Designing an antibody against FitB

The target is the probable bacterial ribonuclease FitB: MYLLDTNIISELKKLDSGKIHPQVQRWAYSINLMQTKVSVVSITEIRTGILSLARKDQAQAASLDNWFTNRLLPAYRTRTLSVDTEVALICAQLHIPAKRPINDAYIAATAIAHNLTLVTRNVRDFQGLPLMLENPFE

The starting antibody Fv, numbered sequentially along each chain, is: VH: QVQLVQSGAEVKKPGSSVKVSCKASGYTISDYFMHWVRQAPGQGLEWMGIIDLEEDYTYYNQRFKGRVTITADESTSTAYMELSSLRSEDTAVYYCARQNDDDGSFDYWGQGTLVTVSS VL: DIVMTQTPLSLSVTPGQPASISCRSSQSLVNLFGSILLHWYLQKPGQSPQLLIYKVSNRASGVPDRFSGSGSGTDFTLKISRVEAEDVGVYYCMQGNYGLVTFGQGTKLEIK

The predicted pose of the binder on its target:
Amino acid sequence: MYLLDTNIISELKKLDSGKIHPQVQRWAYSINLMQTKVSVVSITEIRTGILSLARKDQAQAASLDNWFTNRLLPAYRTRTLSVDTEVALICAQLHIPAKRPINDAYIAATAIAHNLTLVTRNVRDFQGLPLMLENPFE
Amino acid sequence: QVQLVQSGAEVKKPGSSVKVSCKASGYTISDYFMHWVRQAPGQGLEWMGIIDLEEDYTYYNQRFKGRVTITADESTSTAYMELSSLRSEDTAVYYCARQNDDDGSFDYWGQGTLVTVSS
Amino acid sequence: DIVMTQTPLSLSVTPGQPASISCRSSQSLVNLFGSILLHWYLQKPGQSPQLLIYKVSNRASGVPDRFSGSGSGTDFTLKISRVEAEDVGVYYCMQGNYGLVTFGQGTKLEIK
Repeated sequence: MYLLDTNIISELKKLDSGKIHPQVQRWAYSINLMQTKVSVVSITEIRTGILSLARKDQAQAASLDNWFTNRLLPAYRTRTLSVDTEVALICAQLHIPAKRPINDAYIAATAIAHNLTLVTRNVRDFQGLPLMLENPFE
Repeated sequence: QVQLVQSGAEVKKPGSSVKVSCKASGYTISDYFMHWVRQAPGQGLEWMGIIDLEEDYTYYNQRFKGRVTITADESTSTAYMELSSLRSEDTAVYYCARQNDDDGSFDYWGQGTLVTVSS
Repeated sequence: DIVMTQTPLSLSVTPGQPASISCRSSQSLVNLFGSILLHWYLQKPGQSPQLLIYKVSNRASGVPDRFSGSGSGTDFTLKISRVEAEDVGVYYCMQGNYGLVTFGQGTKLEIK
């Protein structure tokens, strides 16, 4: 079962236009997408990106916000994982011996806590952690 | 006005290679995926492959087993399809087609290039 | 590979009469967000294919309203409410949902 990193969620948006990396598209259809989950941290990252874009390009931001509100959130209403105490305790350990970017640490801790394969374009950012990684761009 | 203009018909011998060009005008070629599709005489459409110029990515129909190479040159707005180790079964009309970036359809097609492979 | 099967492969129609072409996929074409990248093309004699219908039911620019598309899942239909002489050619369905593009075999439409 899979936890999708933010960059994978952003690529999967492109399923509706077909302007998606062909290997990612094939990967998405080779698995049961109903068995994919997302972290609340990724929800924050996507929403933050949309709000930041609205300061520069309101039309594009409105289009992305429509997808976010009417497609992404409904699709993952029951499959969005929160940061509870178990995730928080695991996340704390991932900062030892060296600190990591906080959002990456929470996403990795969520995958560890739920025994999920973390799907990401940036497997290097998670190397050495006790979790399974998958990069559908490769 | 979007237009795709392909190179002229070619006659080739078995075992040789052919390279068909597709010149795009009326849009920026790197903004859209480009596909190649062929049609043998009296037959249906067969997809050959795709190029994404922006991400520098290509993907091919495995039925060609590495005989097809798709490239593009943004400076000349021209895409190319090269098919090697030609066989008589490769006699076909070859099309380039642009993928629409909102709906995934092939909204513009080249006029087609007839490649005849005969001994 | 996703197989796209069209029926009938040949259709002979009296002018003014309706026509219906079926396209069936070997697997569901519905993506995570509910969209279906299933398109229809017409290739008139001696011409390149031209887009008729995109994403199941949307007419391309300049396509008369006598053409309509419908379907979901694995079963799709192109309908012509009243066939005209200019509709002669070969009709293809196409899917692009699985990282590969696959065409149906084609349906040749002729006038009786």

Every structure here is predicted, and every verdict on binding is computed from those structures rather than measured.

Is the light-chain Y98->N variant a stronger binder? Yes, it is predicted to be stronger, and it becomes the parent sequence. Asparagine rests against target Y29, as tyrosine did. Light-chain N97 loses touch with Y29, but light-chain I2 now meets it and light-chain Q27 hydrogen-bonds to it. The smaller side chain may let these neighbours approach.

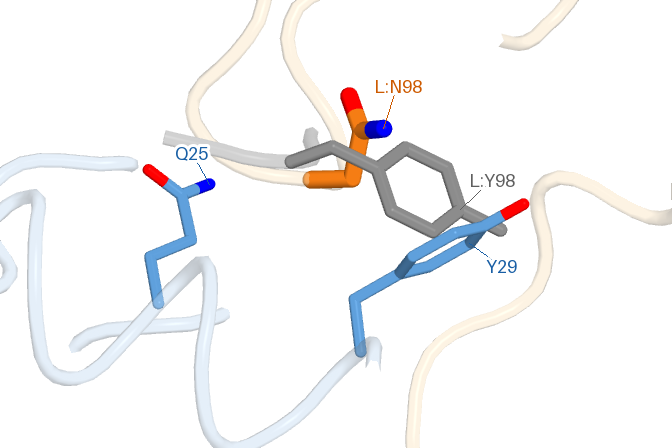
Light-chain Y98->N beside target Q25 and Y29, with the old side chain gray, the new one orange and target residues blue. Each close-up shows one of several predicted models, with close polar atoms joined by dashes; the text follows the consensus of the predictions, so the two can differ.

If a variant with light-chain L32->T and L37->T were built, would it beat the parent sequence? Probably not; it would fall far short. Light-chain L32 lies against target L33 and Y76, while light-chain L37 only grazes the target. The variant cannot be placed reliably. Small, polar threonine may suit that hydrophobic patch poorly, though either replacement could be responsible.

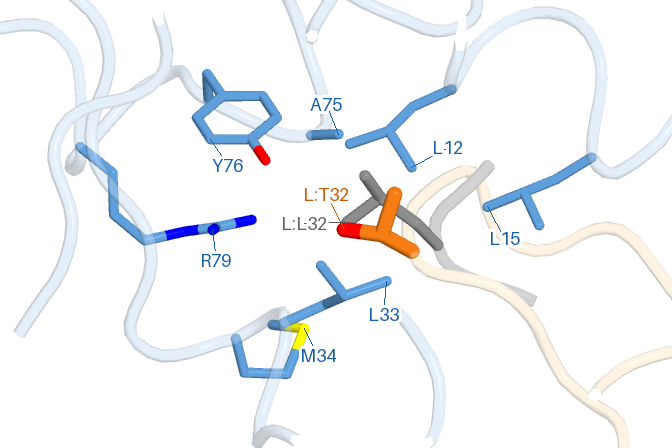
Light-chain L32->T among target L15, L33 and Y76.

Can heavy-chain Y59->E with N100->L out-bind the parent sequence? No, the prediction falls short. Glutamate forms a salt bridge with target R26, replacing tyrosine's hydrogen bond and packing, while heavy-chain position 100 stays marginal. Light-chain contacts with target D16 and R71 are also lost. Pairing charges may not make up for losing the ring.

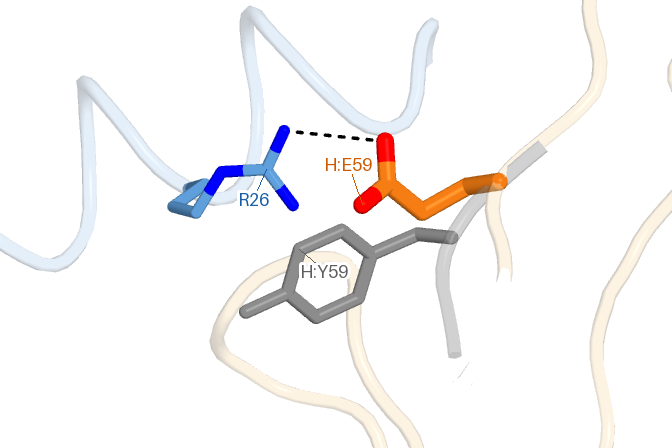
Heavy-chain Y59->E next to target R26.

Is the light-chain G96->A variant a stronger binder? No, it is predicted to be weaker. The backbone hydrogen bond to target Q25 survives the added methyl group. Elsewhere, heavy-chain Y57 gains a hydrogen bond to target Q23 and light-chain Q27 loses its bond to target Y29, a trade that does not clearly explain the result.

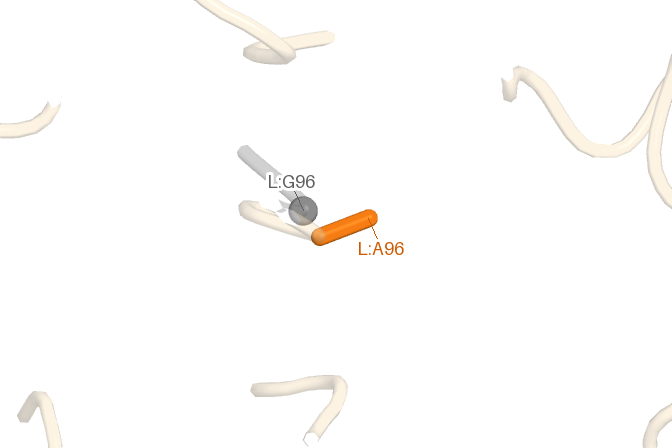
Light-chain G96->A, with no target residue close enough to draw.

Assuming the heavy-chain D101->Y variant were made, would it beat the parent sequence? Probably not; it is expected to be far weaker. The aspartate sits against target K19, and with tyrosine there is no dependable model of the complex. A small acid plausibly suits this lysine better than a bulky, neutral ring.

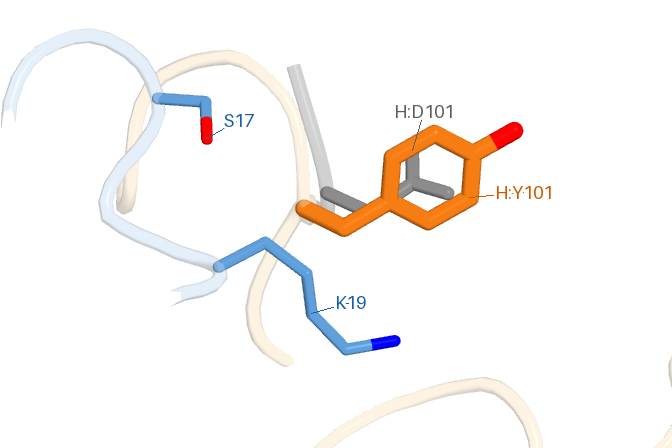
Heavy-chain D101->Y laid onto the parent's pose, near target S17 and K19.

Can heavy-chain F33->P with light-chain N97->S out-bind the parent sequence? Yes, in the prediction it can, and both replacements are carried forward. Phenylalanine covered target K19, I20 and P22, whereas proline touches only K19. That lysine now forms salt bridges with heavy-chain E54 and D101, although heavy-chain E55 loses its bridge to target R121. Serine keeps the backbone hydrogen bond to target Q25. Removing the ring may help the acids close around K19, but neither replacement is tested alone.

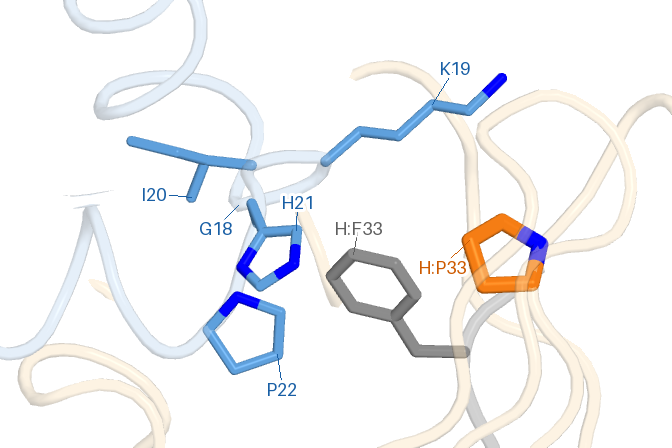
Heavy-chain F33->P beside target K19, I20 and P22.

Is the light-chain N98->Y variant, which restores the starting residue, a stronger binder? No, it is modelled as weaker. Tyrosine adds a hydrogen bond to target Y29, but light-chain I2 leaves that ring and heavy-chain D101 loses its salt bridge to target K19. Asparagine comes out ahead in both backgrounds, perhaps because it crowds its neighbours less.

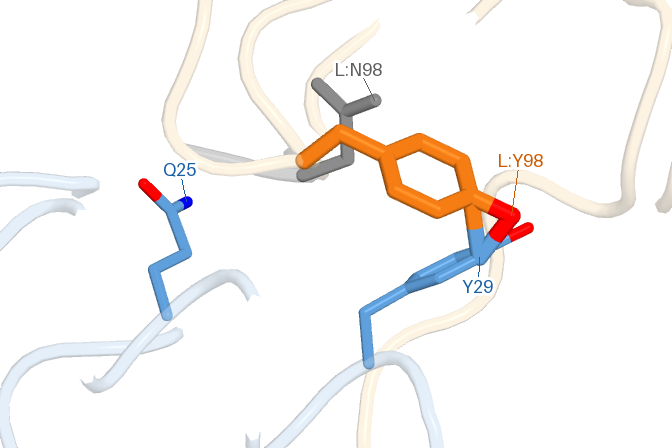
Light-chain N98->Y near target Q25 and Y29.

Would a variant with heavy-chain Y57->T and light-chain L32->I beat the parent sequence? Probably not; it would fall far short. Threonine hardly reaches target H21 and P22, which the tyrosine covered. Isoleucine keeps target L15 and L33 but loses target I31 and N32. Heavy-chain E55 also ends up near the like-charged target E11. Poorer packing on both chains is a likely cause.

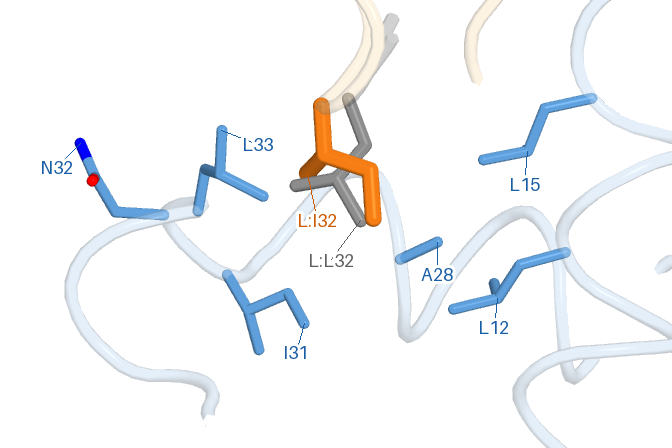
Light-chain L32->I among target L15, I31, N32 and L33.

Can light-chain L32->M with G99->L out-bind the parent sequence? No, it is predicted to fall far short. The original leucine nestles among target L15, I31, N32 and L33, and the glycine's backbone hydrogen-bonds to target Q25. No trustworthy arrangement emerges for the variant, so a poor methionine fit or crowding near Q25 can only be guessed at.

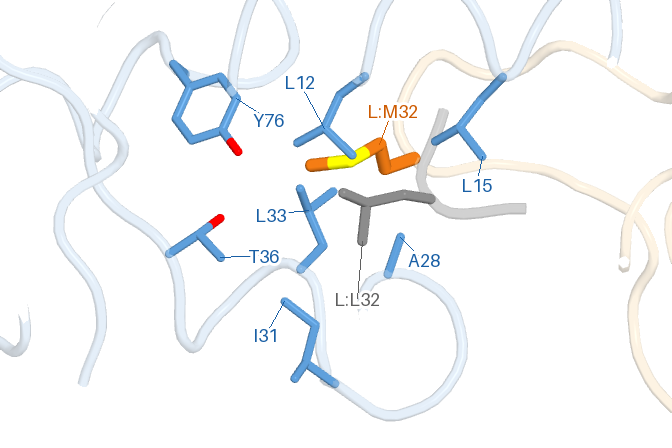
Light-chain L32->M near target L15, I31 and L33.

Is the variant with heavy-chain D103->N and light-chain G96->A a stronger binder? Yes, it is computed to be stronger, and both replacements join the parent sequence. The contacts do not say why: asparagine skims target S17 as aspartate did, and alanine keeps the backbone bond to target Q25. Since this alanine hurt on its own earlier, removing the charge may be what helps, but the background has also changed.

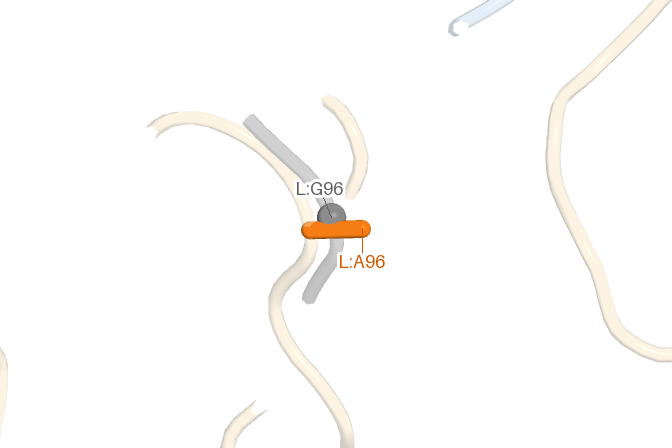
Light-chain G96->A, with no target residue within drawing distance.

If the light-chain S35->H variant were built, would it beat the parent sequence? Probably not; it would fall short. Histidine keeps serine's hydrogen bond and packing with target D16 and adds both with target R71. However, the backbone of light-chain F33 loses its own bond to R71, so the larger side chain may displace a more useful interaction.

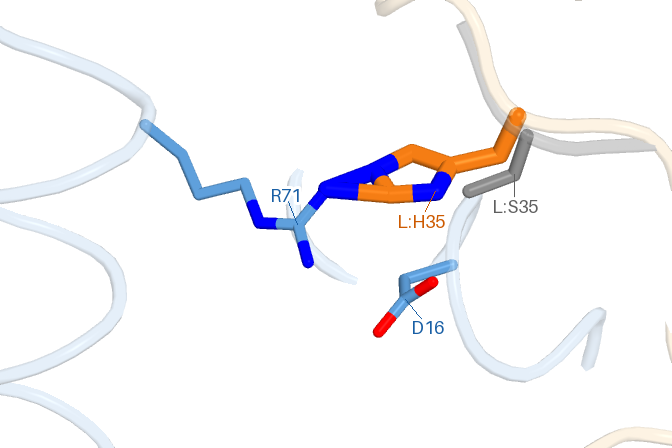
Light-chain S35->H beside target D16 and R71.

Can heavy-chain N103->H with light-chain F33->L out-bind the parent sequence? No, the prediction is roughly a tie, so neither is kept. Histidine remains at the fringe of target S17. Leucine trades target L12 for K13 while retaining target L15 and the backbone bond to target R71, and light-chain L32 picks up the L12 contact. An aromatic ring seems dispensable here.

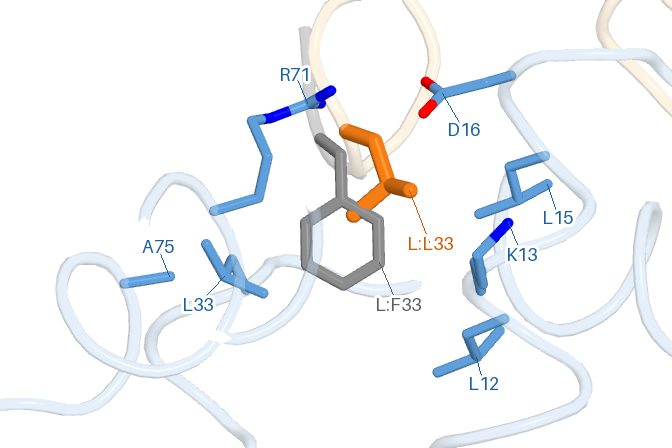
Light-chain F33->L among target L12, K13, L15 and R71.

Is the variant with light-chain L37->Y and N98->F a stronger binder? No, it is predicted to be far weaker. The leucine lightly brushes target L15, D16, G18 and Q25, and the asparagine leans on target Y29. The variant's placement is too uncertain to read. Either ring could be too bulky, which would fit the earlier results for tyrosine at light-chain position 98.

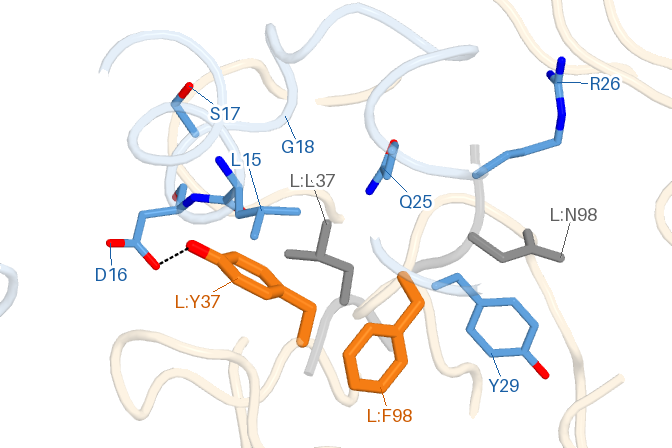
Light-chain L37->Y and N98->F near target L15, D16, Q25 and Y29.

Would light-chain N31->M with S97->H beat the parent sequence? Probably not; it would trail by a wide margin. Both new side chains reach target Y29, but the asparagine's hydrogen bond to the target L15 backbone and the serine's backbone bond to target Q25 disappear. Light-chain L32 also slips off L15. The new contacts apparently cannot replace those anchors.

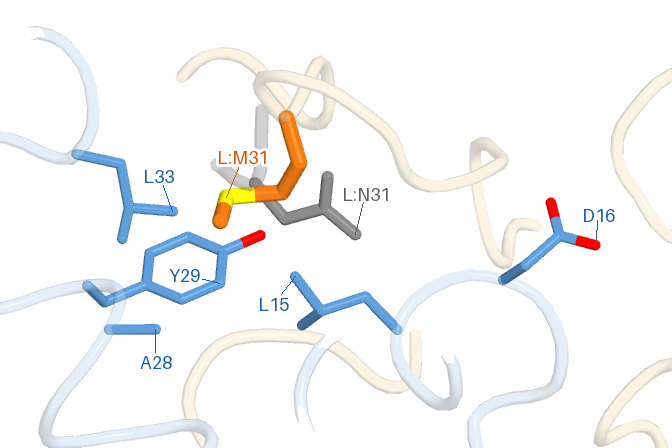
Light-chain N31->M beside target L15, D16 and Y29.

Can heavy-chain Y59->Q with Q99->S out-bind the parent sequence? No, its predicted binding is far weaker. The tyrosine spans target P22, Q23 and R26, and the original glutamine hydrogen-bonds to the target G18 backbone. The variant yields no convincing complex. Losing the ring's broad surface could matter, as could serine's shorter reach.

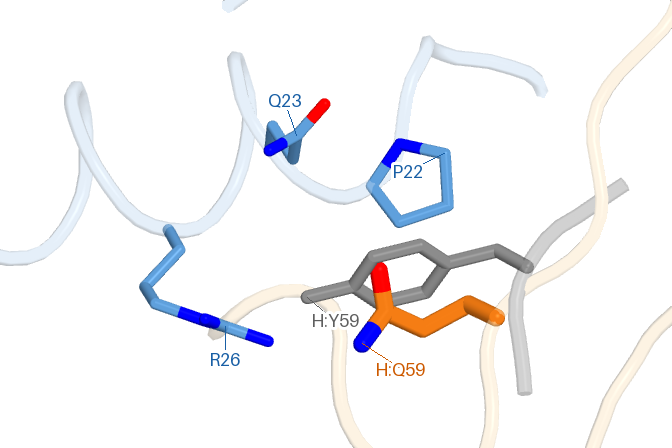
Heavy-chain Y59->Q next to target P22, Q23 and R26.

Is the heavy-chain G104->I variant a stronger binder? No, it is modelled as far weaker. Glycine makes a backbone-to-backbone hydrogen bond with target S17. Isoleucine loses it and only skirts target G18, I20 and Q25. A branched side chain probably keeps the loop from approaching closely enough.

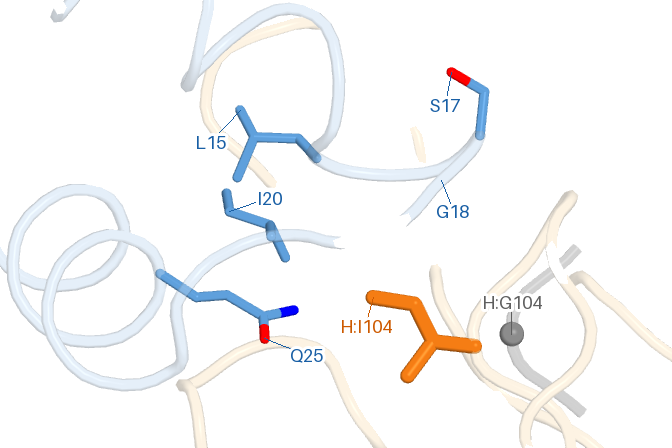
Heavy-chain G104->I near target S17, G18, I20 and Q25.

Assuming a variant with heavy-chain Q99->L and light-chain N31->Y were built, would it beat the parent sequence? Probably not; it would fall short. Leucine settles against target K19 and tyrosine against target L15 and Y29, but the hydrogen bonds to the target backbone at G18 and L15 are gone. Light-chain L32 also loses much of its packing. Again, added bulk seems a poor exchange for well-placed amides.

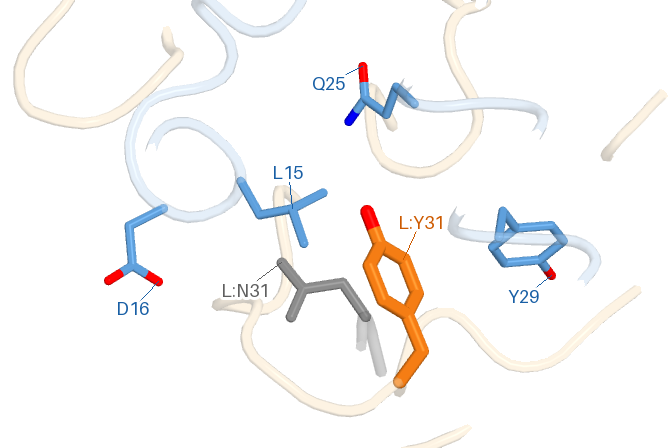
Light-chain N31->Y beside target L15, D16, Q25 and Y29.

The best design carries heavy-chain F33->P and D103->N with light-chain G96->A, N97->S and Y98->N. It is predicted to bind far better than the starting antibody, with moderate confidence in its interface.

Its sequence is: VH: QVQLVQSGAEVKKPGSSVKVSCKASGYTISDYPMHWVRQAPGQGLEWMGIIDLEEDYTYYNQRFKGRVTITADESTSTAYMELSSLRSEDTAVYYCARQNDDNGSFDYWGQGTLVTVSS VL: DIVMTQTPLSLSVTPGQPASISCRSSQSLVNLFGSILLHWYLQKPGQSPQLLIYKVSNRASGVPDRFSGSGSGTDFTLKISRVEAEDVGVYYCMQASNGLVTFGQGTKLEIK

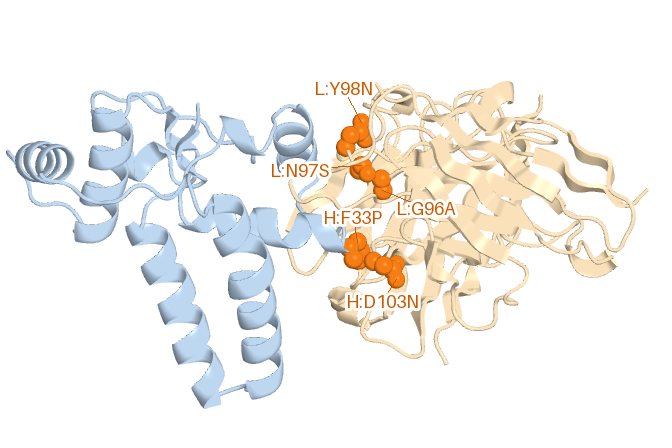
The final complex, with FitB pale blue, the antibody pale orange and side chains that differ from the start as orange spheres.

The predictions favor a binder that hydrogen-bonds to FitB's backbone from L15 to G18, using amide side chains at light-chain position 31 and heavy-chain position 99, and glycine at heavy-chain position 104. Around target K19, they favor the acids of heavy-chain E54 and D101 alongside a compact heavy-chain P33. Target Q25 is held by the backbone of light-chain positions 96, 97 and 99, while asparagine does better than tyrosine at light-chain position 98, beside target Y29.

For packing, the predictions favor light-chain L32 against target L15 and L33, and heavy-chain Y57 and Y59 across target H21, P22, Q23 and R26, although that evidence comes from paired replacements. Light-chain position 33 appears to accept either phenylalanine or leucine. The changes to avoid are bulky side chains at heavy-chain positions 101 and 104 or light-chain position 35, and probably at light-chain positions 37, 97 and 99, along with new contacts that come at the cost of hydrogen bonds to the target's backbone.